Student: What surface does this nanobody cover on its target, the ribosomal subunit interface protein from Candidatus Parcubacteria bacterium?

Target: MKIKFEKKYLNINPEQFMQREAGYAHIHSHHTNKYSFVRRMTRDHYPRFHVYVKSNDEMIEIDLHLDQKQTSYEGNHAHNAEYEGEQVEQEVARLKGLLNEIYKRQK

Starting binder: QVQLVESGGGSVQAGGSLRLSCAASGRTFSNFFMAWFRQAPGKERENVAVISGSGGETYYAESVKGRFTISRDNAKNTVYLQMNSLKPEDTAVYYCAASVVLTIDGGRSKFGDYWGQGTQVTVSS

Structure prediction before any mutation:
Amino acid sequence: MKIKFEKKYLNINPEQFMQREAGYAHIHSHHTNKYSFVRRMTRDHYPRFHVYVKSNDEMIEIDLHLDQKQTSYEGNHAHNAEYEGEQVEQEVARLKGLLNEIYKRQK
Amino acid sequence: QVQLVESGGGSVQAGGSLRLSCAASGRTFSNFFMAWFRQAPGKERENVAVISGSGGETYYAESVKGRFTISRDNAKNTVYLQMNSLKPEDTAVYYCAASVVLTIDGGRSKFGDYWGQGTQVTVSS
């Protein structure tokens, strides 16, 4: 799922938002040489929320998905996908709520 | 808080045109993504068009590209949907929606912190 907003109307630093407001940890992948943000759902390393941030002159885009350690057999895929979709929807709603609160404070 | 009121709906023959308006109350209208959605009987509500707060970015459903134009007048707190070359398949209730933060899930826009009540558009053959 993706979250988009205009920089002009919601003036935030996305790294600070993800870390300080949303409770994500900044990570670097040695395989992709990219930085991203993660938040564990449990005390285990997985499952976890994983965020990439894209930015241009006008927009910030937050791209959120759920990381699993390993994909199961196809037979279980549809049930796991429904559960993961609900978890991602709840986290997107939480992030949107935080952004809306920041917007209200900036006014 | 924002209140949205649609107008401009009605009945028209195929090939005709209509212009829908959505008047917004409240401050900071220019800060919202604005959108038009439609829902035909027995179908899911679908996104028709989206416009950014500045008006610099627009998005259209494939079914309406080249026929419909979304625009906004931030001085009047109003968003428009110009609908040309109307088809019977365009018959639906049309809703205006607003959000500061746009969300997209699997090609569906989960738009709409605020919604209007809707306006009926009927296109007869």

Tutor: It covers the N-terminal strand and a neighboring helix. Its CDR3 pairs backbone to backbone with the target's Lys2 and Lys4, and forms salt bridges with the target's Glu89 and Lys96. All structures and binding effects here come from computation, not measurement.

Student: Could N31V+L102Y+D113T give the binder a tighter hold?

Tutor: No, a far looser hold is predicted. The binder gives up Asn31's hydrogen bond to target Tyr103 and Asp113's salt bridge to target Lys96, while strand-pairing Leu102 becomes bulkier. No reliable pose emerges, so the cause is uncertain.

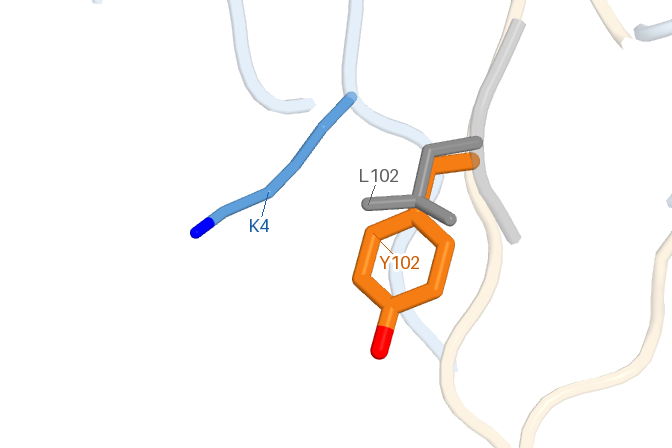
L102Y is shown beside target Lys4, with the old side chain gray, the new one orange and target residues blue. Each close-up shows one of several predicted models, with close polar atoms joined by dashes; the discussion ignores those that don't recur across predictions.

Student: True or false: V101G+L102M changes binding very little.

Tutor: False; predicted binding deteriorates. Glycine removes the side chain resting against target Lys96 and Leu99. That may be the cost, though the variant cannot be placed confidently.

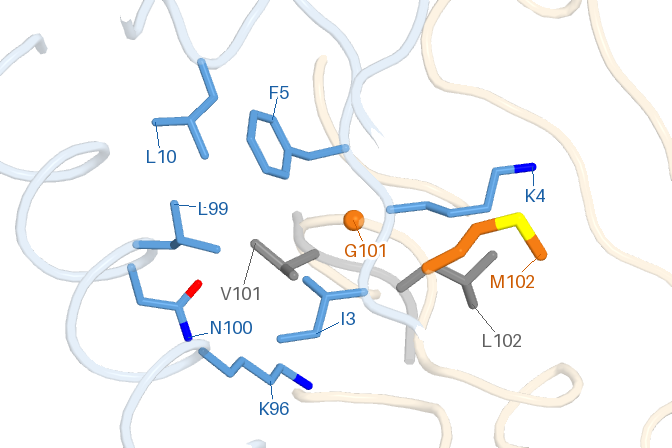
V101G+L102M is laid onto the earlier pose, near target Lys4, Lys96 and Leu99.

Student: Give me a call on S54K+I104T+D113N: keep, cut, or indifferent?

Tutor: Cut; modelled binding worsens sharply. The new contacts are uncertain, but asparagine cannot preserve the salt bridge to target Lys96, and lysine replaces a serine that hydrogen-bonds to target Glu6.

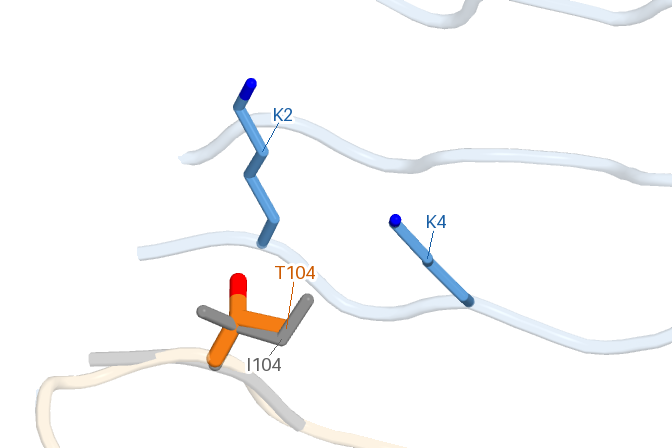
I104T appears with target Lys2 and Lys4.

Student: Does D105S reduce the binder's affinity?

Tutor: No, predicted affinity increases, and this becomes the working design. Serine still touches target Met1 and probably relieves repulsion from target Glu89. Both Ser105 and the binder's Gly106 backbone gain hydrogen bonds to target Glu84.

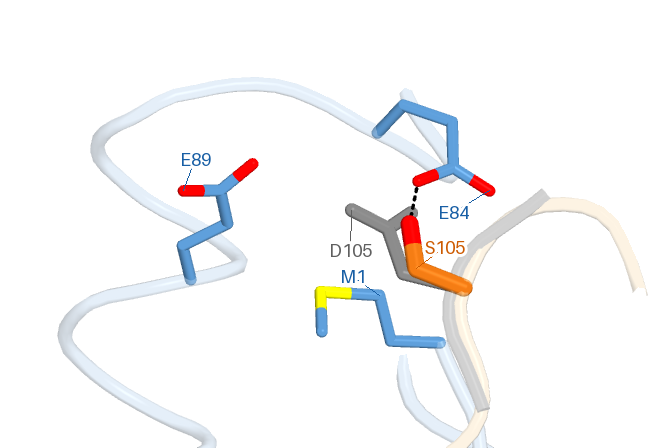
D105S is drawn with target Met1, Glu84 and Glu89.

Student: Up, down, or flat: how does V100L affect binding?

Tutor: Flat, by prediction, so it is not adopted. Either side chain leans on target Tyr103. A contact with target Ile3 appears, perhaps offset by lost hydrogen bonds to target Lys96 and Asn100.

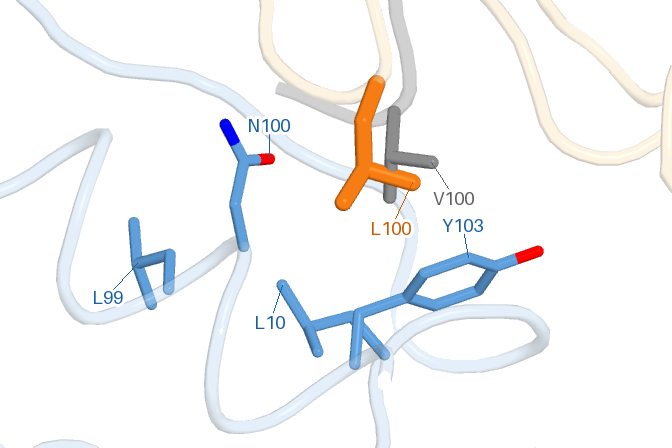
V100L sits near target Leu99, Asn100 and Tyr103.

Student: How would binding shift with N31S+V100L?

Tutor: It is expected to strengthen, and both edits join the working design. In CDR1, Ser31 keeps the hydrogen bond to target Tyr103 and adds packing against it, while binder Leu100 also reaches target Asn100. Since V100L alone is flat, the smaller serine seems to make the difference, at least alongside leucine.

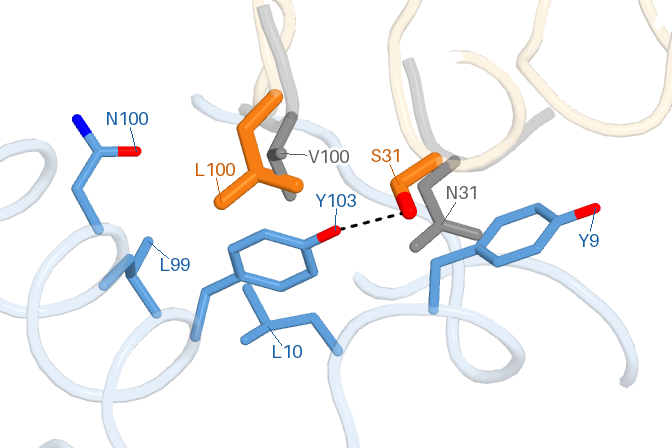
N31S+V100L is shown with target Tyr9, Asn100 and Tyr103.

Student: Could G53N tighten the hold?

Tutor: No, the computed hold is far looser. Asparagine touches target Glu6 and Tyr9, but glycine's backbone hydrogen bond to that glutamate disappears, as do two packing contacts elsewhere. This CDR2 position probably has little room for a side chain.

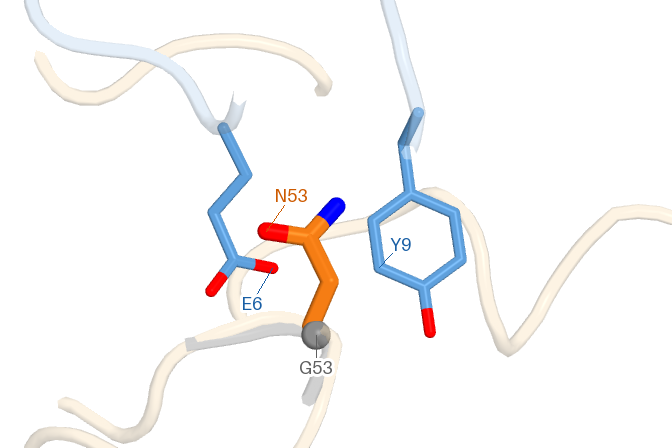
G53N appears beside target Glu6 and Tyr9.

Student: True or false: against the working design, S54H+E57M+S99Y changes binding very little.

Tutor: False; predicted binding deteriorates greatly. Rings replace small serines near target Glu6 and Lys96, and methionine cannot keep binder Glu57's salt bridge to target Lys4. Without a dependable pose, crowding is only a guess.

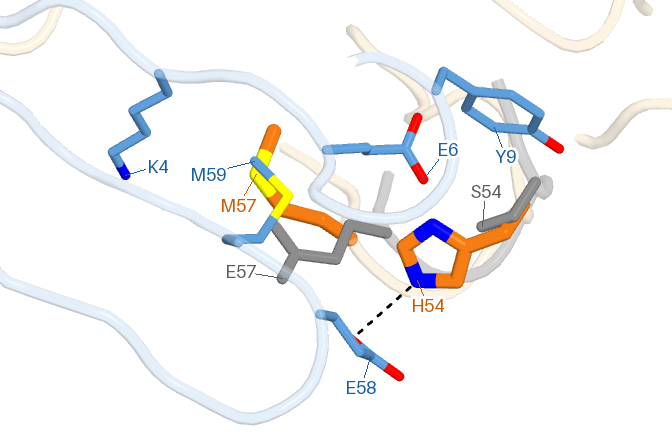
S54H+E57M is drawn with target Lys4, Glu6, Glu58 and Met59.

Student: Keep, cut, or indifferent on F33V+T103I?

Tutor: Cut; modelled binding worsens. The binder's Phe33 lies against target Lys4, Phe5 and Met59, whereas valine makes no lasting contact. That loss plausibly outweighs the isoleucine's new packing with target Ile3 and Val92.

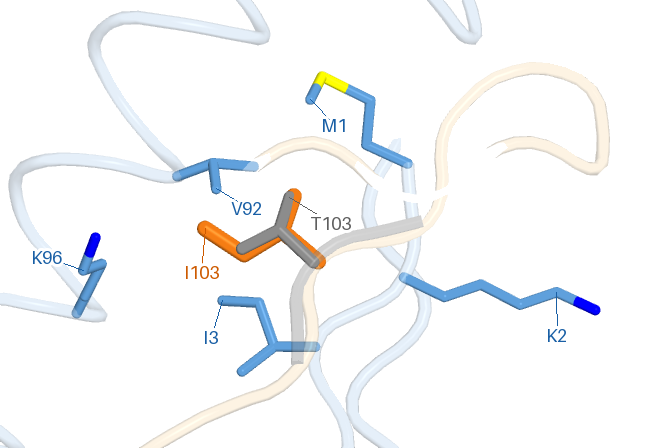
T103I is shown near target Ile3, Val92 and Lys96.

Student: Does E57F+T103I+G106R reduce affinity?

Tutor: No, predicted affinity rises, and all three carry forward. Binder Ile103 settles against target Val92 and Lys96, which threonine only grazes. Phe57 gives up the salt bridge to target Lys4 but removes a negative charge near target Glu58. Arg106 retains the backbone bond to target Glu84. No single edit can take the credit.

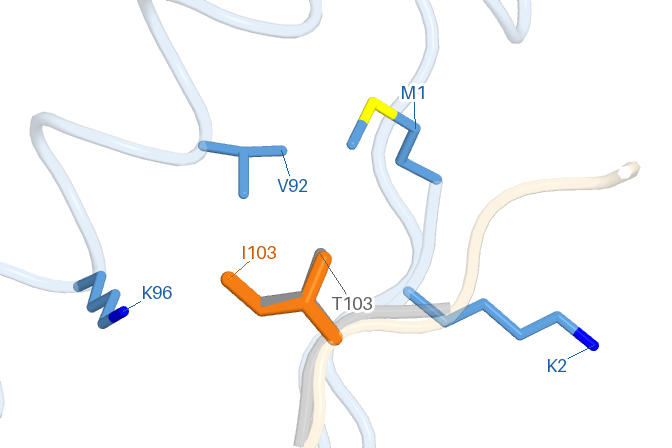
T103I appears with target Met1, Lys2, Val92 and Lys96.

Student: Up, down, or flat for L100F?

Tutor: Flat in the predictions, so leucine stays. The ring gains target Leu10, Lys96 and Leu99 but leaves target Tyr103, apparently an even trade.

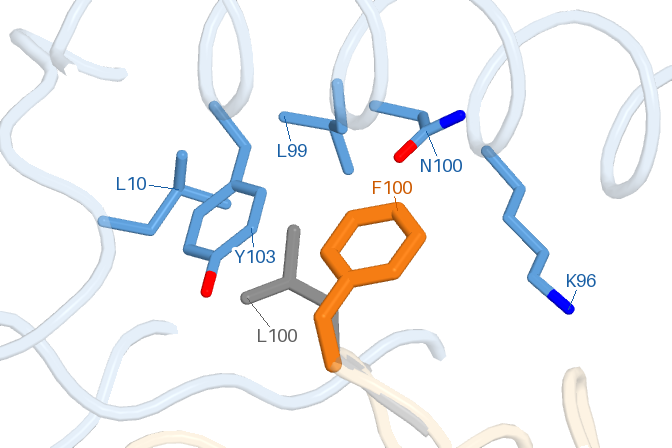
L100F is drawn among target Leu10, Lys96, Leu99 and Tyr103.

Student: How would binding shift if the binder took on S54V+L102F+R106K?

Tutor: It is expected to weaken. Backbone bonds to target Glu6 and Lys4 survive, but valine lacks serine's hydroxyl for bonding to that glutamate, and binder Lys106 loses the backbone bond to target Glu84. Either loss could matter.

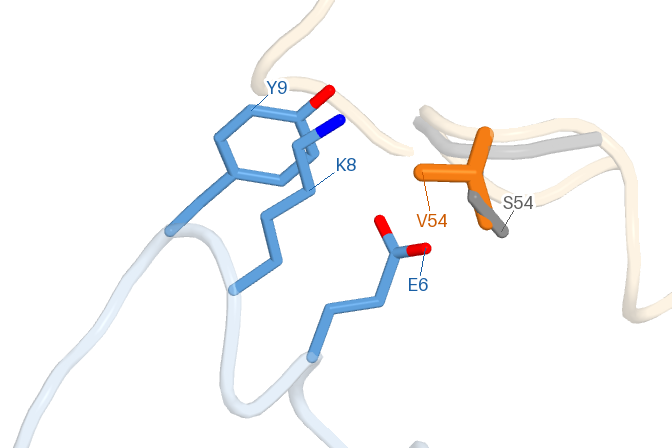
S54V sits beside target Glu6, Lys8 and Tyr9.

Student: Could S54L+V101W+L102Q give a tighter hold?

Tutor: No, a much looser one is predicted. Binder Leu54 loses the hydrogen bonds to target Glu6, and Gln102 keeps only its backbone bond to target Lys4. Tryptophan touches more of the target than valine does, but extra contact need not mean a better fit.

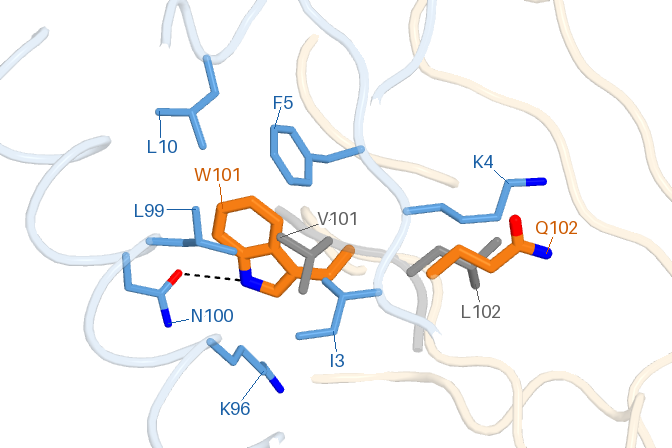
V101W+L102Q is shown with target Ile3, Lys4, Phe5 and Lys96.

Student: True or false: F32Y+S105D+S109P changes binding very little.

Tutor: False; computed binding improves, and the working design takes all three. Binder Tyr32 gains contact with target Tyr103, while Pro109 has no steady contact but may stiffen CDR3. Aspartate returns near target Glu89, and the bonds to target Glu84 vanish. Given the earlier D105S step, the other edits may be covering that cost.

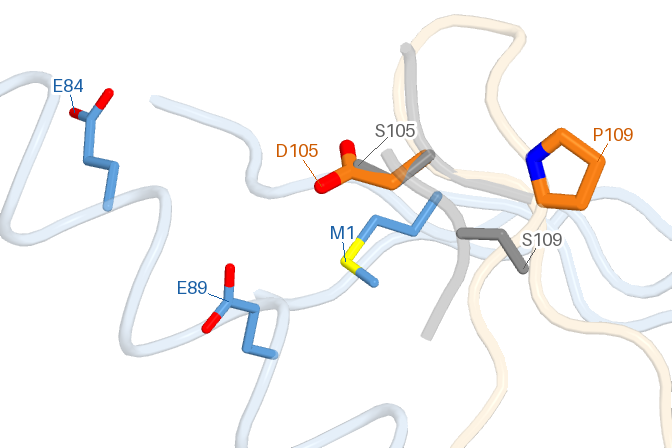
S105D+S109P appears with target Met1, Glu84 and Glu89.

Student: What is your call on V101A+L102I+D113R: keep, cut, or indifferent?

Tutor: Cut; predicted binding worsens. Alanine no longer reaches target Ile3 or Leu99, isoleucine loses the packing against target Lys4, and arginine ends the salt bridge to target Lys96. Any of these could contribute.

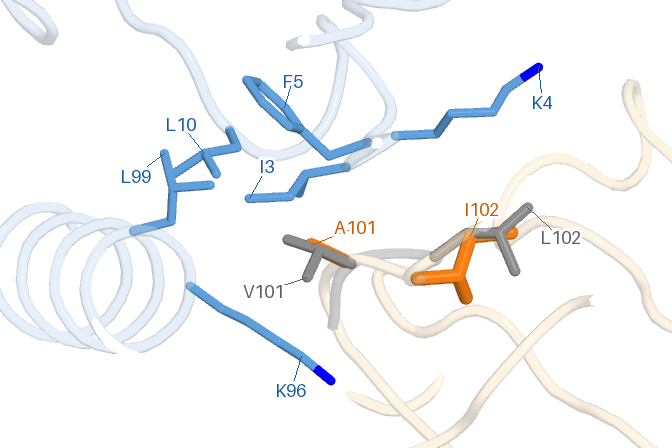
V101A+L102I is drawn near target Ile3, Lys4, Phe5 and Leu99.

Student: Does S31L+S52Y+S54Y reduce affinity?

Tutor: Yes, modelled affinity falls steeply. Replacing these serines removes side-chain hydrogen bonds to target Tyr103 and Glu6. The larger residues find target Lys4, Lys8 and Met59, apparently poor compensation.

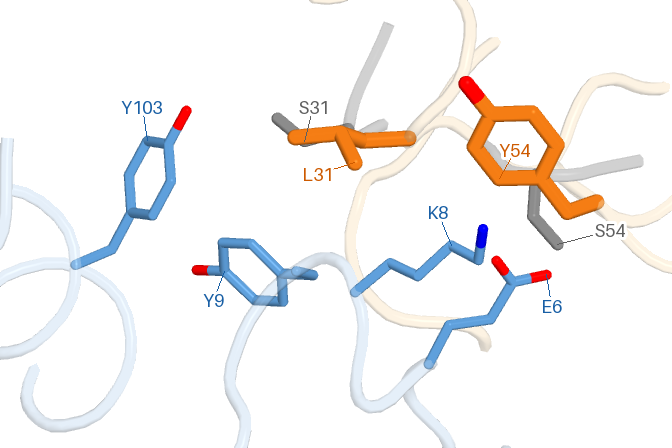
S31L+S54Y is shown with target Glu6, Lys8, Tyr9 and Tyr103.

Student: Which design comes out best overall?

Tutor: The one carrying N31S+F32Y+E57F+V100L+T103I+G106R+S109P, with a confidently modelled interface and far better predicted binding than the start.

Final binder: QVQLVESGGGSVQAGGSLRLSCAASGRTFSSYFMAWFRQAPGKERENVAVISGSGGFTYYAESVKGRFTISRDNAKNTVYLQMNSLKPEDTAVYYCAASLVLIIDRGRPKFGDYWGQGTQVTVSS

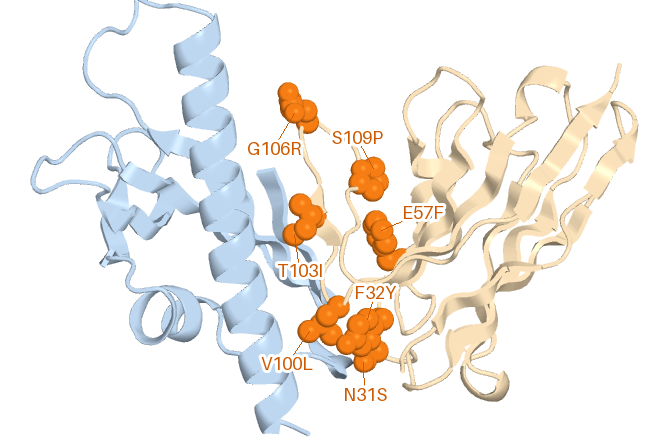
The final complex shows the target in pale blue and the binder in pale orange, with side chains that differ from the start as orange spheres.

Student: So what does this target want from a binder?

Tutor: The predictions favor a CDR3 that pairs with the target's first strand through the backbones of Leu102 and Ile104. Around them, the binder's moderately sized hydrophobic Leu100, Val101 and Ile103 cover the helix and strand, while Lys110 and Asp113 complement the target's Glu89 and Lys96.

In CDR2 they favor small residues, with Ser52, Gly53 and Ser54 hydrogen-bonding to target Glu6. In CDR1 they favor Ser31 and Tyr32 against target Tyr103, and the Phe33 ring over target Phe5 and Met59.

They argue against adding bulk around target Glu6, resizing binder Val101, or replacing binder Phe33, Leu102 or Asp113. Among those warnings, only G53N rests on an isolated edit; the rest are inferred from combinations.